A phenylalanine on a loop of elongation factor 1-beta, from the TACK group of archaea, was the most distinctive residue of the site addressed by an 87-residue minibinder.

Target sequence: MSKVLIRIRILPTETSVDLKELASRISTALKGIADVIRTVEEPIAFGLSALIVDLVMDEREGGTYDIEQTLSSVDGIGELDIVRVSLLSGA

Starting binder: SEEAKEKARKLYAQLKIRLEQLLEHVRESGGLPSKELKKIARILWRSFEKISDKVSDEDVEEFEKLHEEIEERLDEIEEREEREREQ

Folding the sequences together gives this model.
């Protein structure tokens, strides 16, 4: 079974959202679906930051849709973009 | 409460600075894509909405005016981006 790395970029709904707390909520929401392996706060502009989330899951049809659907119920996510989907090389 | 109003005034000042920086960016054609700038404008607007009942009517009017100008300019930038892609 091939694994994929999916990088998503998340903007908060508003400036008071604590991105560390948001990352925790995202990790919890994705349990059983994907492994969150990295979260980073990335400055974007005008004093605002995005949350970059790297996750790993089995390659399958509809995987990105499932991520989007699962995260749609997470409080504090204002925008979600799939930035990269990369196959992970097996050894 | 007076503590909540003080927090709102501080947050408003911060939001206005960010909104003015965004407005300056769009007026000067600063190079960020219009789609990205629209997302930022939405974040600032939603942040303002959460405190708008705790700041003065004059501040609300000013914030709304600046936000409206930003949206109008972003629409113009988006139209320019579309034309350039089609050429």
């Amino acid at each position: 079974m091939s694994k994929v790395l999916i990088r998503i970029r998340i903007l908060p709904t508003e400036t008071s959202v604590d991105l560390k707390e948001l990352a925790s909520r995202i990790s919890t929401a994705l349990k059983g679906i994907a492994d969150v392996i990295r979260t980073v706060e990335e400055p974007i502009a005008f004093g605002l930051s995005a949350l970059i989330v790297d996750l790993v899951m089995d390659e399958r049809e509809g995987g990105t849709y499932d991520i989007e659907q699962t995260l749609s119920s997470v409080d504090g996510i204002g925008e979600l973009d799939i930035v990269r989907v990369s196959l992970l090389s097996g050894a | 409460s007076e503590e909540a109003k003080e927090k709102a005034r501080k947050l408003y000042a911060q939001l206005k600075i960010r909104l003015e920086q965004l407005l300056e960016h769009v007026r000067e054609s600063g190079g960020l894509p219009s789609k990205e700038l629209k997302k930022i404008a939405r974040i600032l607007w939603r942040s303002f909405e959460k405190i708008s009942d705790k700041v003065s009517d004059e501040d609300v009017e000013e914030f709304e005016k600046l936000h409206e100008e930003i949206e109008e300019r972003l629409d113009e930038i988006e139209e320019r981006e579309e034309r350039e892609r089609e050429q």

That phenylalanine, target F46, lay against side chains from binder helices 1 and 2 and the loop between them. Helix 2 also met the target's hydrophobic L11, I44 and L48, its polar loop residues T13 to T15, and the charged strand residues R9, E79 and D81. All structures and effects described here came from computation, not from experiment. Each trial made substitutions in the parent, the best design up to that point.

## Trial 1: L22M

L22, in binder helix 1, rested against target F46. With methionine in its place, predicted affinity was essentially unchanged, and the parent was kept. M22 also touched the ring, although binder Q21 no longer did, suggesting that either hydrophobic side chain could serve.

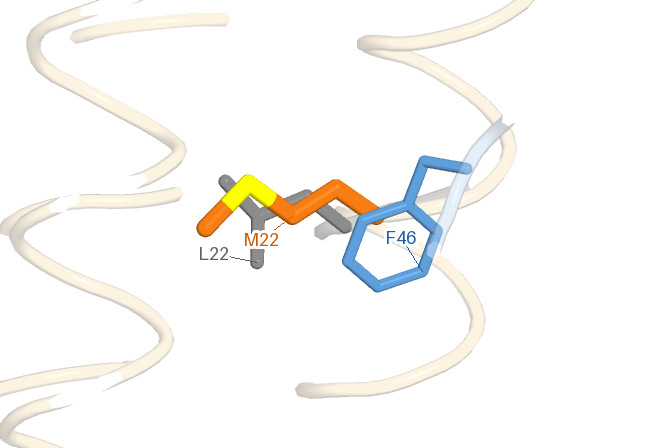
L22M beside target F46, with the old side chain in gray, the new one in orange and the target in blue. Each close-up shows one of several predicted models, with close polar atoms joined by dashes; the text follows the consensus of the predictions, so the two can differ.

## Trial 2: I40V + R46Y + K50N

In binder helix 2, I40 contacted target I44, F46 and L48, R46 lay against target T13, and K50 formed a salt bridge with target E14. The variant came out behind in the prediction. V40 reached only L48, Y46 stayed on T13, and N50 made a hydrogen bond to E14. Reduced hydrophobic contact and the missing charge pair may both have contributed.

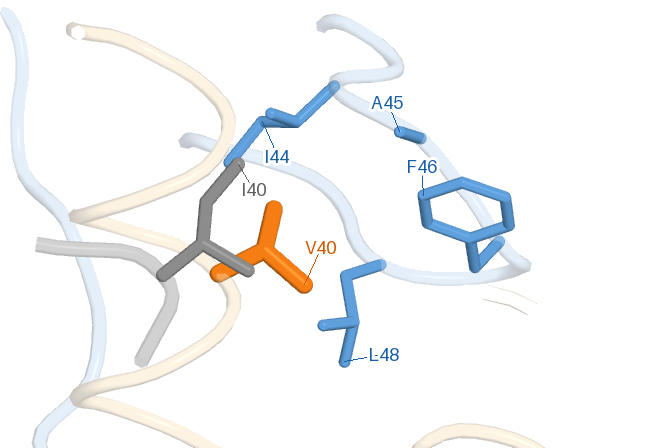
I40V with target I44, A45, F46 and L48.

## Trial 3: K39L + I43T + R46M

Binder K39 touched target L11 and E79 and paired with D81, close to the like charge of R9. Binder I43 met target L11 and E14, while R46 met T13. Predicted affinity fell sharply, and the binder could not be placed reliably. Removing two positive charges and a hydrophobic side chain from helix 2 may have been too much at once.

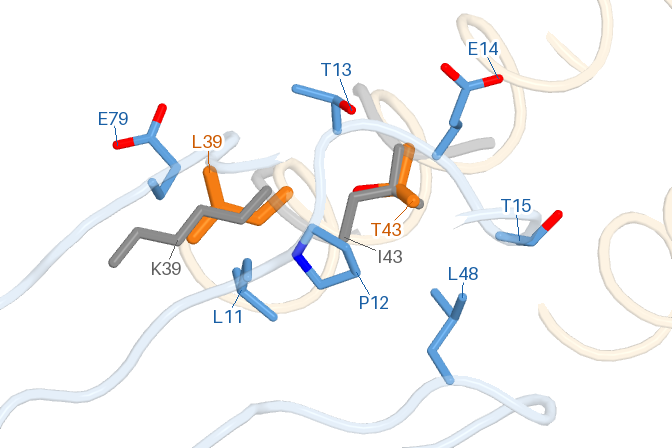
I43T and K39L near target L11, E14, L48 and E79.

## Trial 4: L15I + L22W + R46H

Binder L15, L22 and R46 lay against target T15, F46 and T13, respectively. The modelled interaction became much weaker. W22 remained on F46, but I15 and H46 only grazed their partners, and binder R18 lost its hydrogen bond to the backbone of target G47. The bulky tryptophan might have shifted helix 1, though its effect was not isolated.

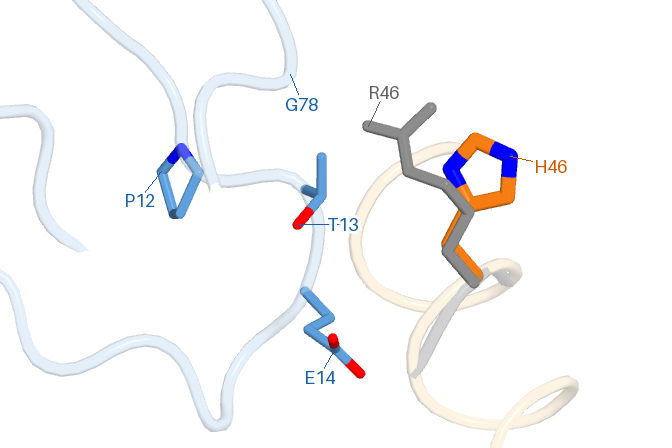
R46H with target P12, T13, E14 and G78.

## Trial 5: R18K + L22M + S47D

Binder R18 bonded to the target backbone at G47 and touched L48, and binder L22 met target F46. Binder S47 made hydrogen bonds to both the backbone and side chain of target T15. The combination finished far behind in the prediction. K18 bonded to the F46 backbone instead, M22 stayed on the ring, and D47 kept the T15 bonds but placed a negative charge beside target E14. That repulsion was a plausible cause, as was the loss of the arginine's contacts.

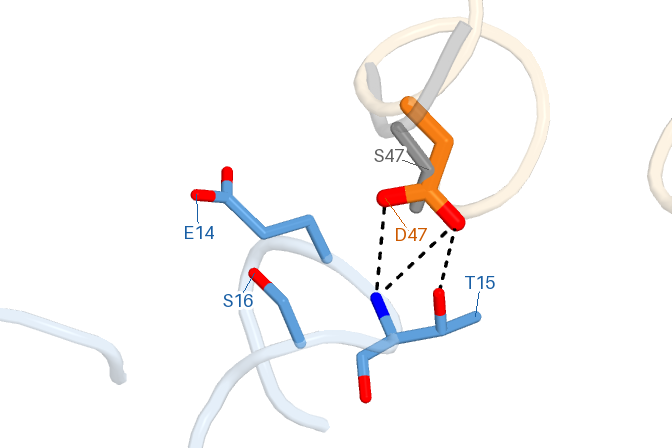
S47D with target E14, T15 and S16.

## Trial 6: E36D + I40P + R46M

Binder E36 formed a salt bridge with target R9, I40 sat among target I44, F46 and L48, and R46 touched target T13. A large fall in predicted affinity followed, with no dependable model of the complex. Proline lacks the backbone amide hydrogen that a helix uses, so distortion of helix 2 was a likely contributor.

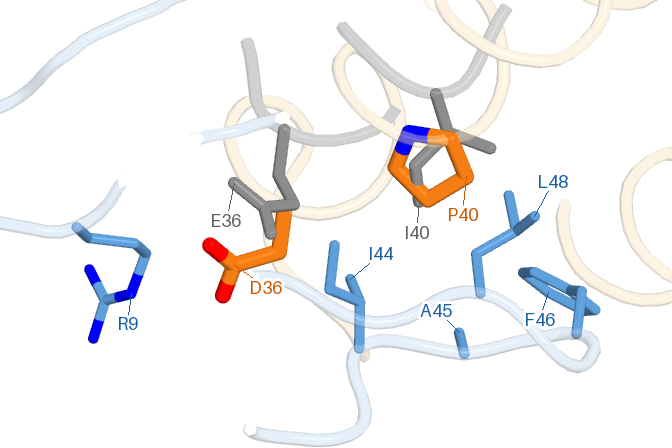
I40P and E36D near target R9, I44, F46 and L48.

## Trial 7: L15R

L15, in binder helix 1, leaned on target T15. Arginine here left the modelled interaction far weaker. R15 gained a hydrogen bond to T15, but binder R18 lost its bond to target G47 and its contact with L48, and binder L32 left target F46. The long, charged side chain apparently disturbed more than its new bond repaid.

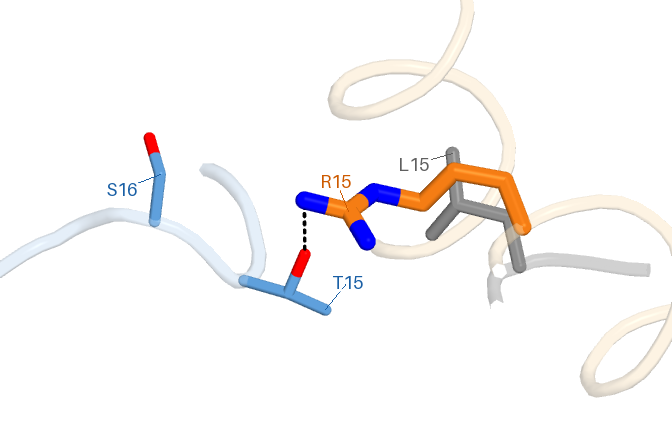
L15R with target T15 and S16.

## Trial 8: I40L

Binder I40 occupied the hydrophobic patch formed by target I44, F46 and L48. Predicted affinity rose with leucine, and this variant became the parent. L40 kept all three partners, and binder L44 now reached target L48 as well. Leucine has the same volume as isoleucine but branches farther from the backbone, which probably suited both the helix and the shape of the patch.

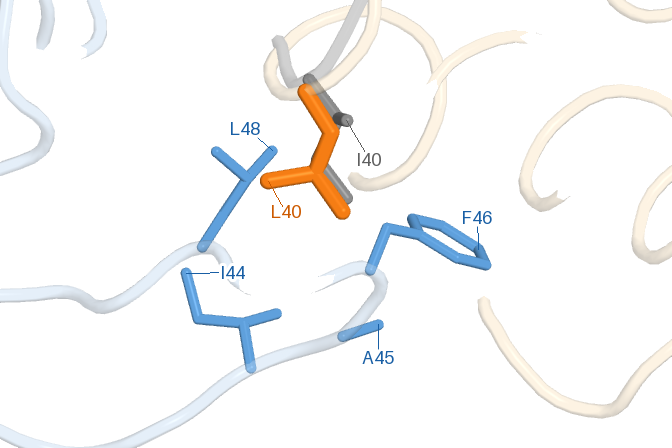
I40L with target I44, A45, F46 and L48.

## Trial 9: R46N

Binder R46 rested on target T13. The asparagine variant drew level with the parent in the prediction and was not carried forward. N46 made a hydrogen bond to the T13 backbone, so neither the length nor the charge of arginine seemed essential.

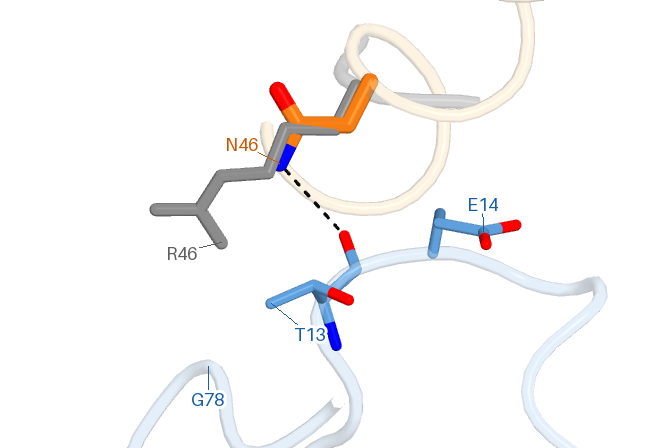
R46N with target T13, E14 and G78.

## Trial 10: L22M + K39Q + E79A

Binder L22 touched target F46, and K39 lay across target L11 and E79 while pairing with D81. The binder's own E79, in helix 3, had no lasting contact with the target. Predicted affinity hardly moved, and the parent stayed. M22 and Q39 preserved the packing, and binder I43 gained target P12. Glutamine gave up both the attraction to D81 and the repulsion from target R9, changes that may have cancelled.

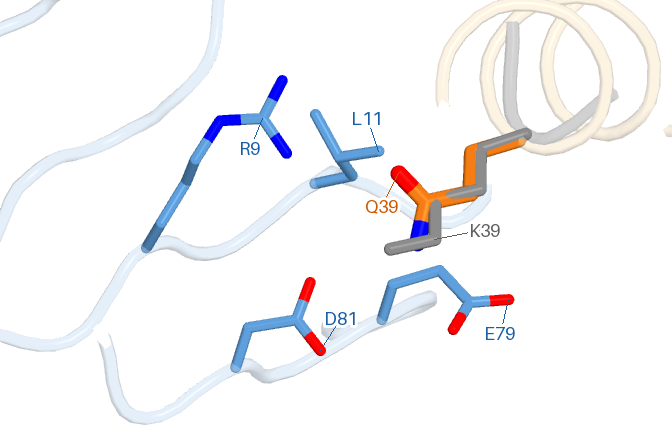
K39Q with target R9, L11, E79 and D81.

## Trial 11: R18Q + R42Y + R46E

In this parent, binder R18 lay against target F46 and G47, R42 formed a salt bridge with target E79, and R46 touched target T13. Replacing all three arginines greatly weakened the modelled interaction and left the binding position uncertain. The loss of positive charge near an acidic surface offered one explanation, but no single substitution could be blamed.

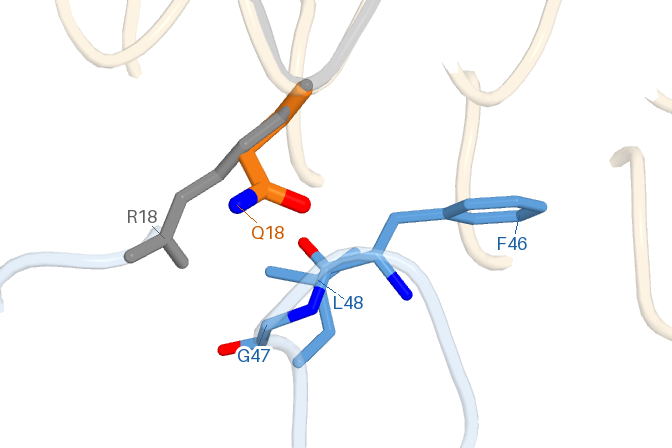
R18Q with target F46, G47 and L48, the variant superimposed on the parent's pose.

## Trial 12: S47N

The small S47 of binder helix 2 sat against target T15, bonded to its backbone and side chain. With asparagine, predicted affinity dropped steeply, and no trustworthy arrangement of the complex emerged. The larger amide probably fitted poorly where the serine hydroxyl had approached the loop so closely.

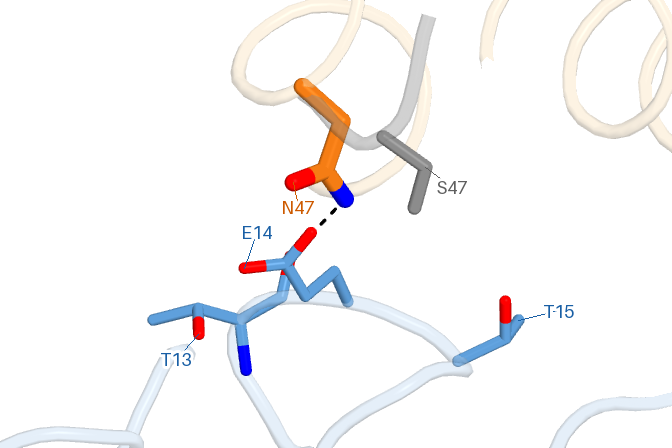
S47N with target T13, E14 and T15.

## Trial 13: H25Y + R42K + L74I

Binder H25 touched target F46, R42 paired with target E79, and L74 in helix 3 had no steady target partner. The prediction put this variant far behind. Y25 and K42 retained those interactions, I74 remained uninvolved, and binder R18 gained a bond to the F46 backbone, while binder L37 lost contact with F46. These modest changes did not explain so large an effect.

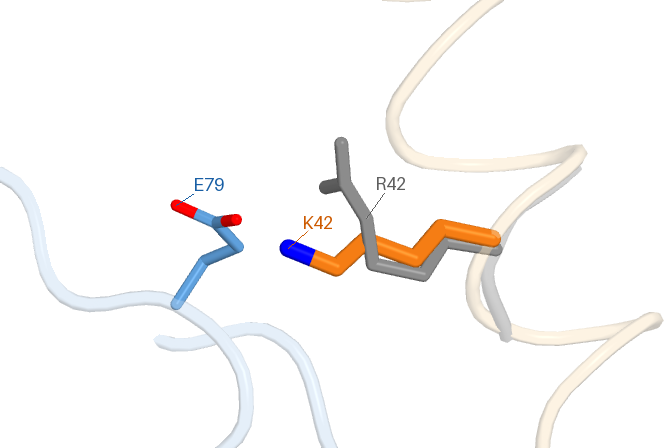
R42K with target E79.

## Trial 14: K50F

Binder K50 lay along target E14 and formed a salt bridge with it. The modelled interaction got weaker with phenylalanine. F50 still touched E14 but could not complement its charge, which suggested that the ion pair mattered beyond simple contact.

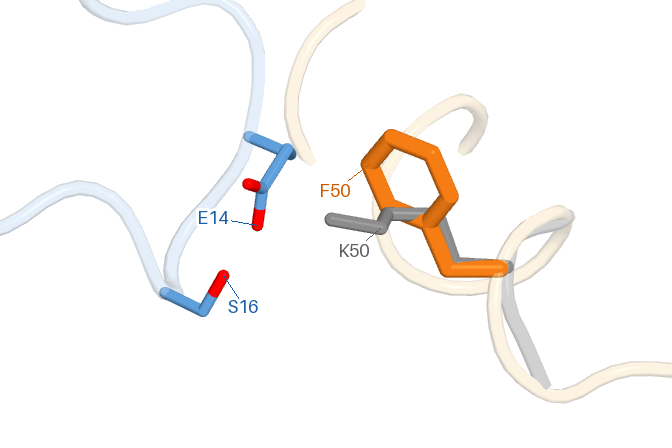
K50F with target E14 and S16.

## Trial 15: E36R

Binder E36 was paired with target R9. Reversing its charge lowered predicted affinity by a wide margin. R36 settled against target I44, and the salt bridge was gone. The acid had probably been valuable as a counter to R9, in a region where the binder already carried the positive K39.

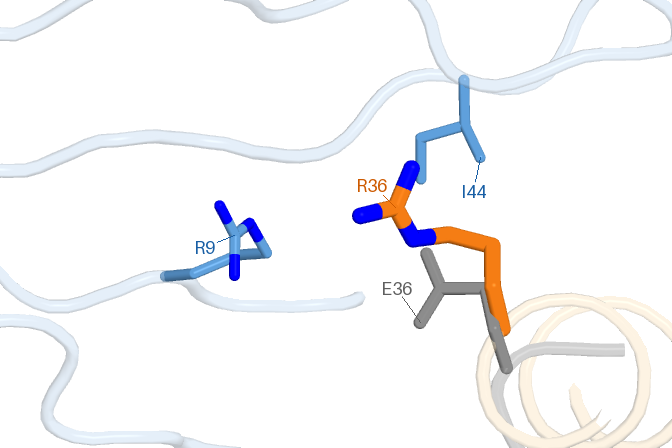
E36R with target R9 and I44.

## Trial 16: L40F + L44Y + R46A

Binder L40 contacted target I44, F46 and L48, binder L44 shared L48, and R46 met target T13. This variant trailed the parent in the prediction. F40 kept the patch, and Y44 added contacts with target T15 and F46, including a backbone hydrogen bond. However, A46 only brushed target T13 and E14, and binder K50 lost its salt bridge. The two rings may have displaced helix 2 despite their additional contacts.

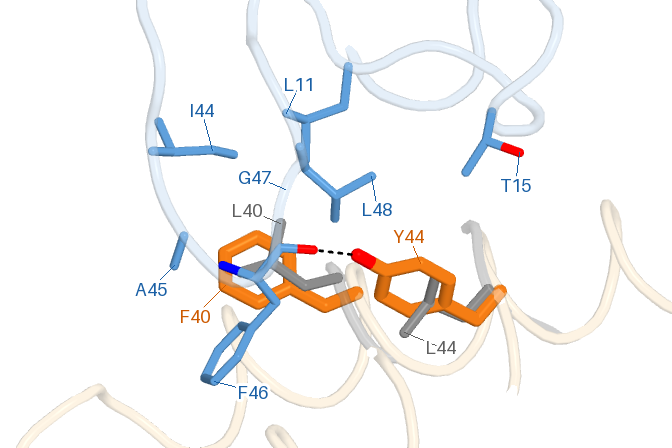
L40F and L44Y near target T15, I44, F46 and L48.

## Trial 17: L40Y + R42Y + L44V

Binder L40 and L44 covered the hydrophobic patch around target L48, and R42 paired with target E79. The modelled interaction weakened severely, and the new contacts could not be assigned with confidence. Crowding by Y40, the shorter reach of V44 and the removal of a charge were all possible causes.

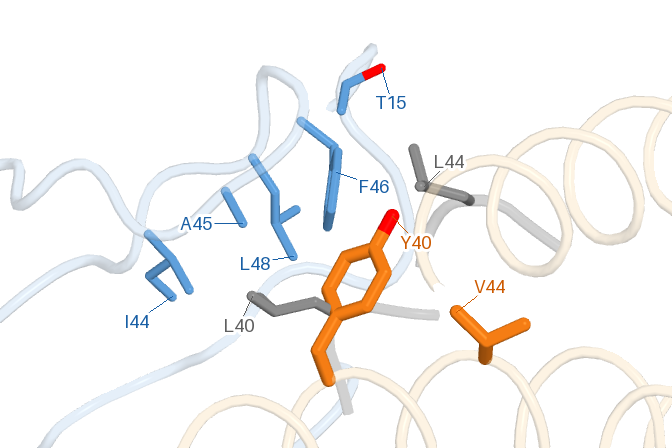
L40Y and L44V near target T15, I44, F46 and L48.

## Trial 18: L22M + K39R + L74I

Binder L22 touched target F46, K39 lay on target L11 and E79 with a salt bridge to D81, and binder L74 made no regular target contact. The variant came out ahead in the prediction and became the parent. M22 stayed on F46, I74 remained outside the interface, and R39 bridged both E79 and D81, though still near target R9. Arginine's broad guanidinium group was a plausible source of the gain, since L22M alone had been neutral earlier, but K39R was not tested separately.

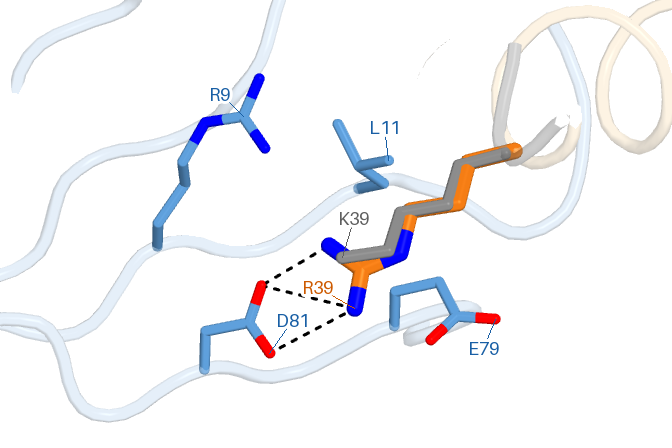
K39R with target R9, L11, E79 and D81.

## Trial 19: R39E

Binder R39 engaged target E79 and D81, touched L11 and lay near R9. Predicted affinity fell with glutamate, so the parent was retained. E39 kept the L11 contact and formed a salt bridge with R9, but now faced two acids. Their repulsion presumably outweighed the new attraction.

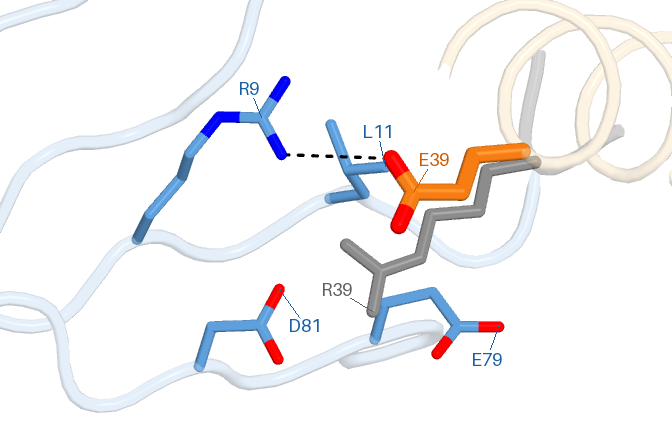
R39E with target R9, L11, E79 and D81.

## The resulting design

The best design overall carried L22M + K39R + I40L + L74I. It came out ahead of the starting binder in the prediction, and its interface was modelled with confidence.

Final binder: SEEAKEKARKLYAQLKIRLEQMLEHVRESGGLPSKELKRLARILWRSFEKISDKVSDEDVEEFEKLHEEIEERIDEIEEREEREREQ

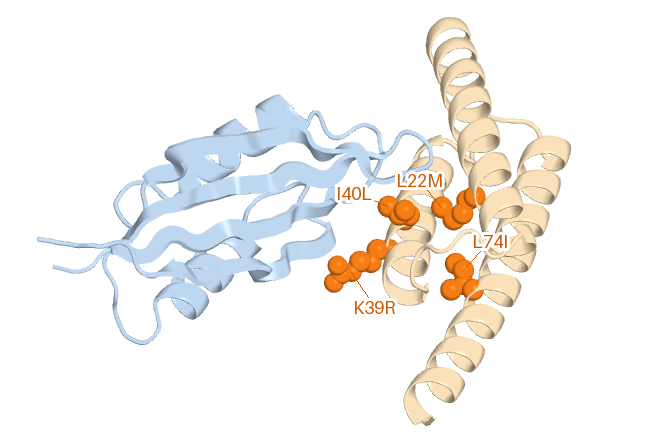
The final complex, with the target in pale blue, the binder in pale orange and the side chains that differ from the start as orange spheres.

The predictions favored a binder that surrounded target F46, here with R18, M22, H25, L32, L37 and L40, and covered target L48 with leucines at binder positions 40 and 44. Leucine outperformed isoleucine at 40, while leucine and methionine both served at 22. Along helix 2, they favored glutamate at 36 for target R9, a small serine at 47 for target T15, and lysine at 50 for target E14. Arginines at 39 and 42, facing target E79 and D81, and isoleucine at 43, on target L11, completed the interface, although their support came mostly from combined substitutions. Binder position 46 accepted asparagine as readily as arginine.

The predictions argued against arginine at binder positions 15 and 36, an acid at 39, a larger side chain at 47 and loss of the charge at 50. Less directly, they also disfavored valine, proline or an aromatic ring at 40, where this target appeared to prefer a medium-sized aliphatic side chain.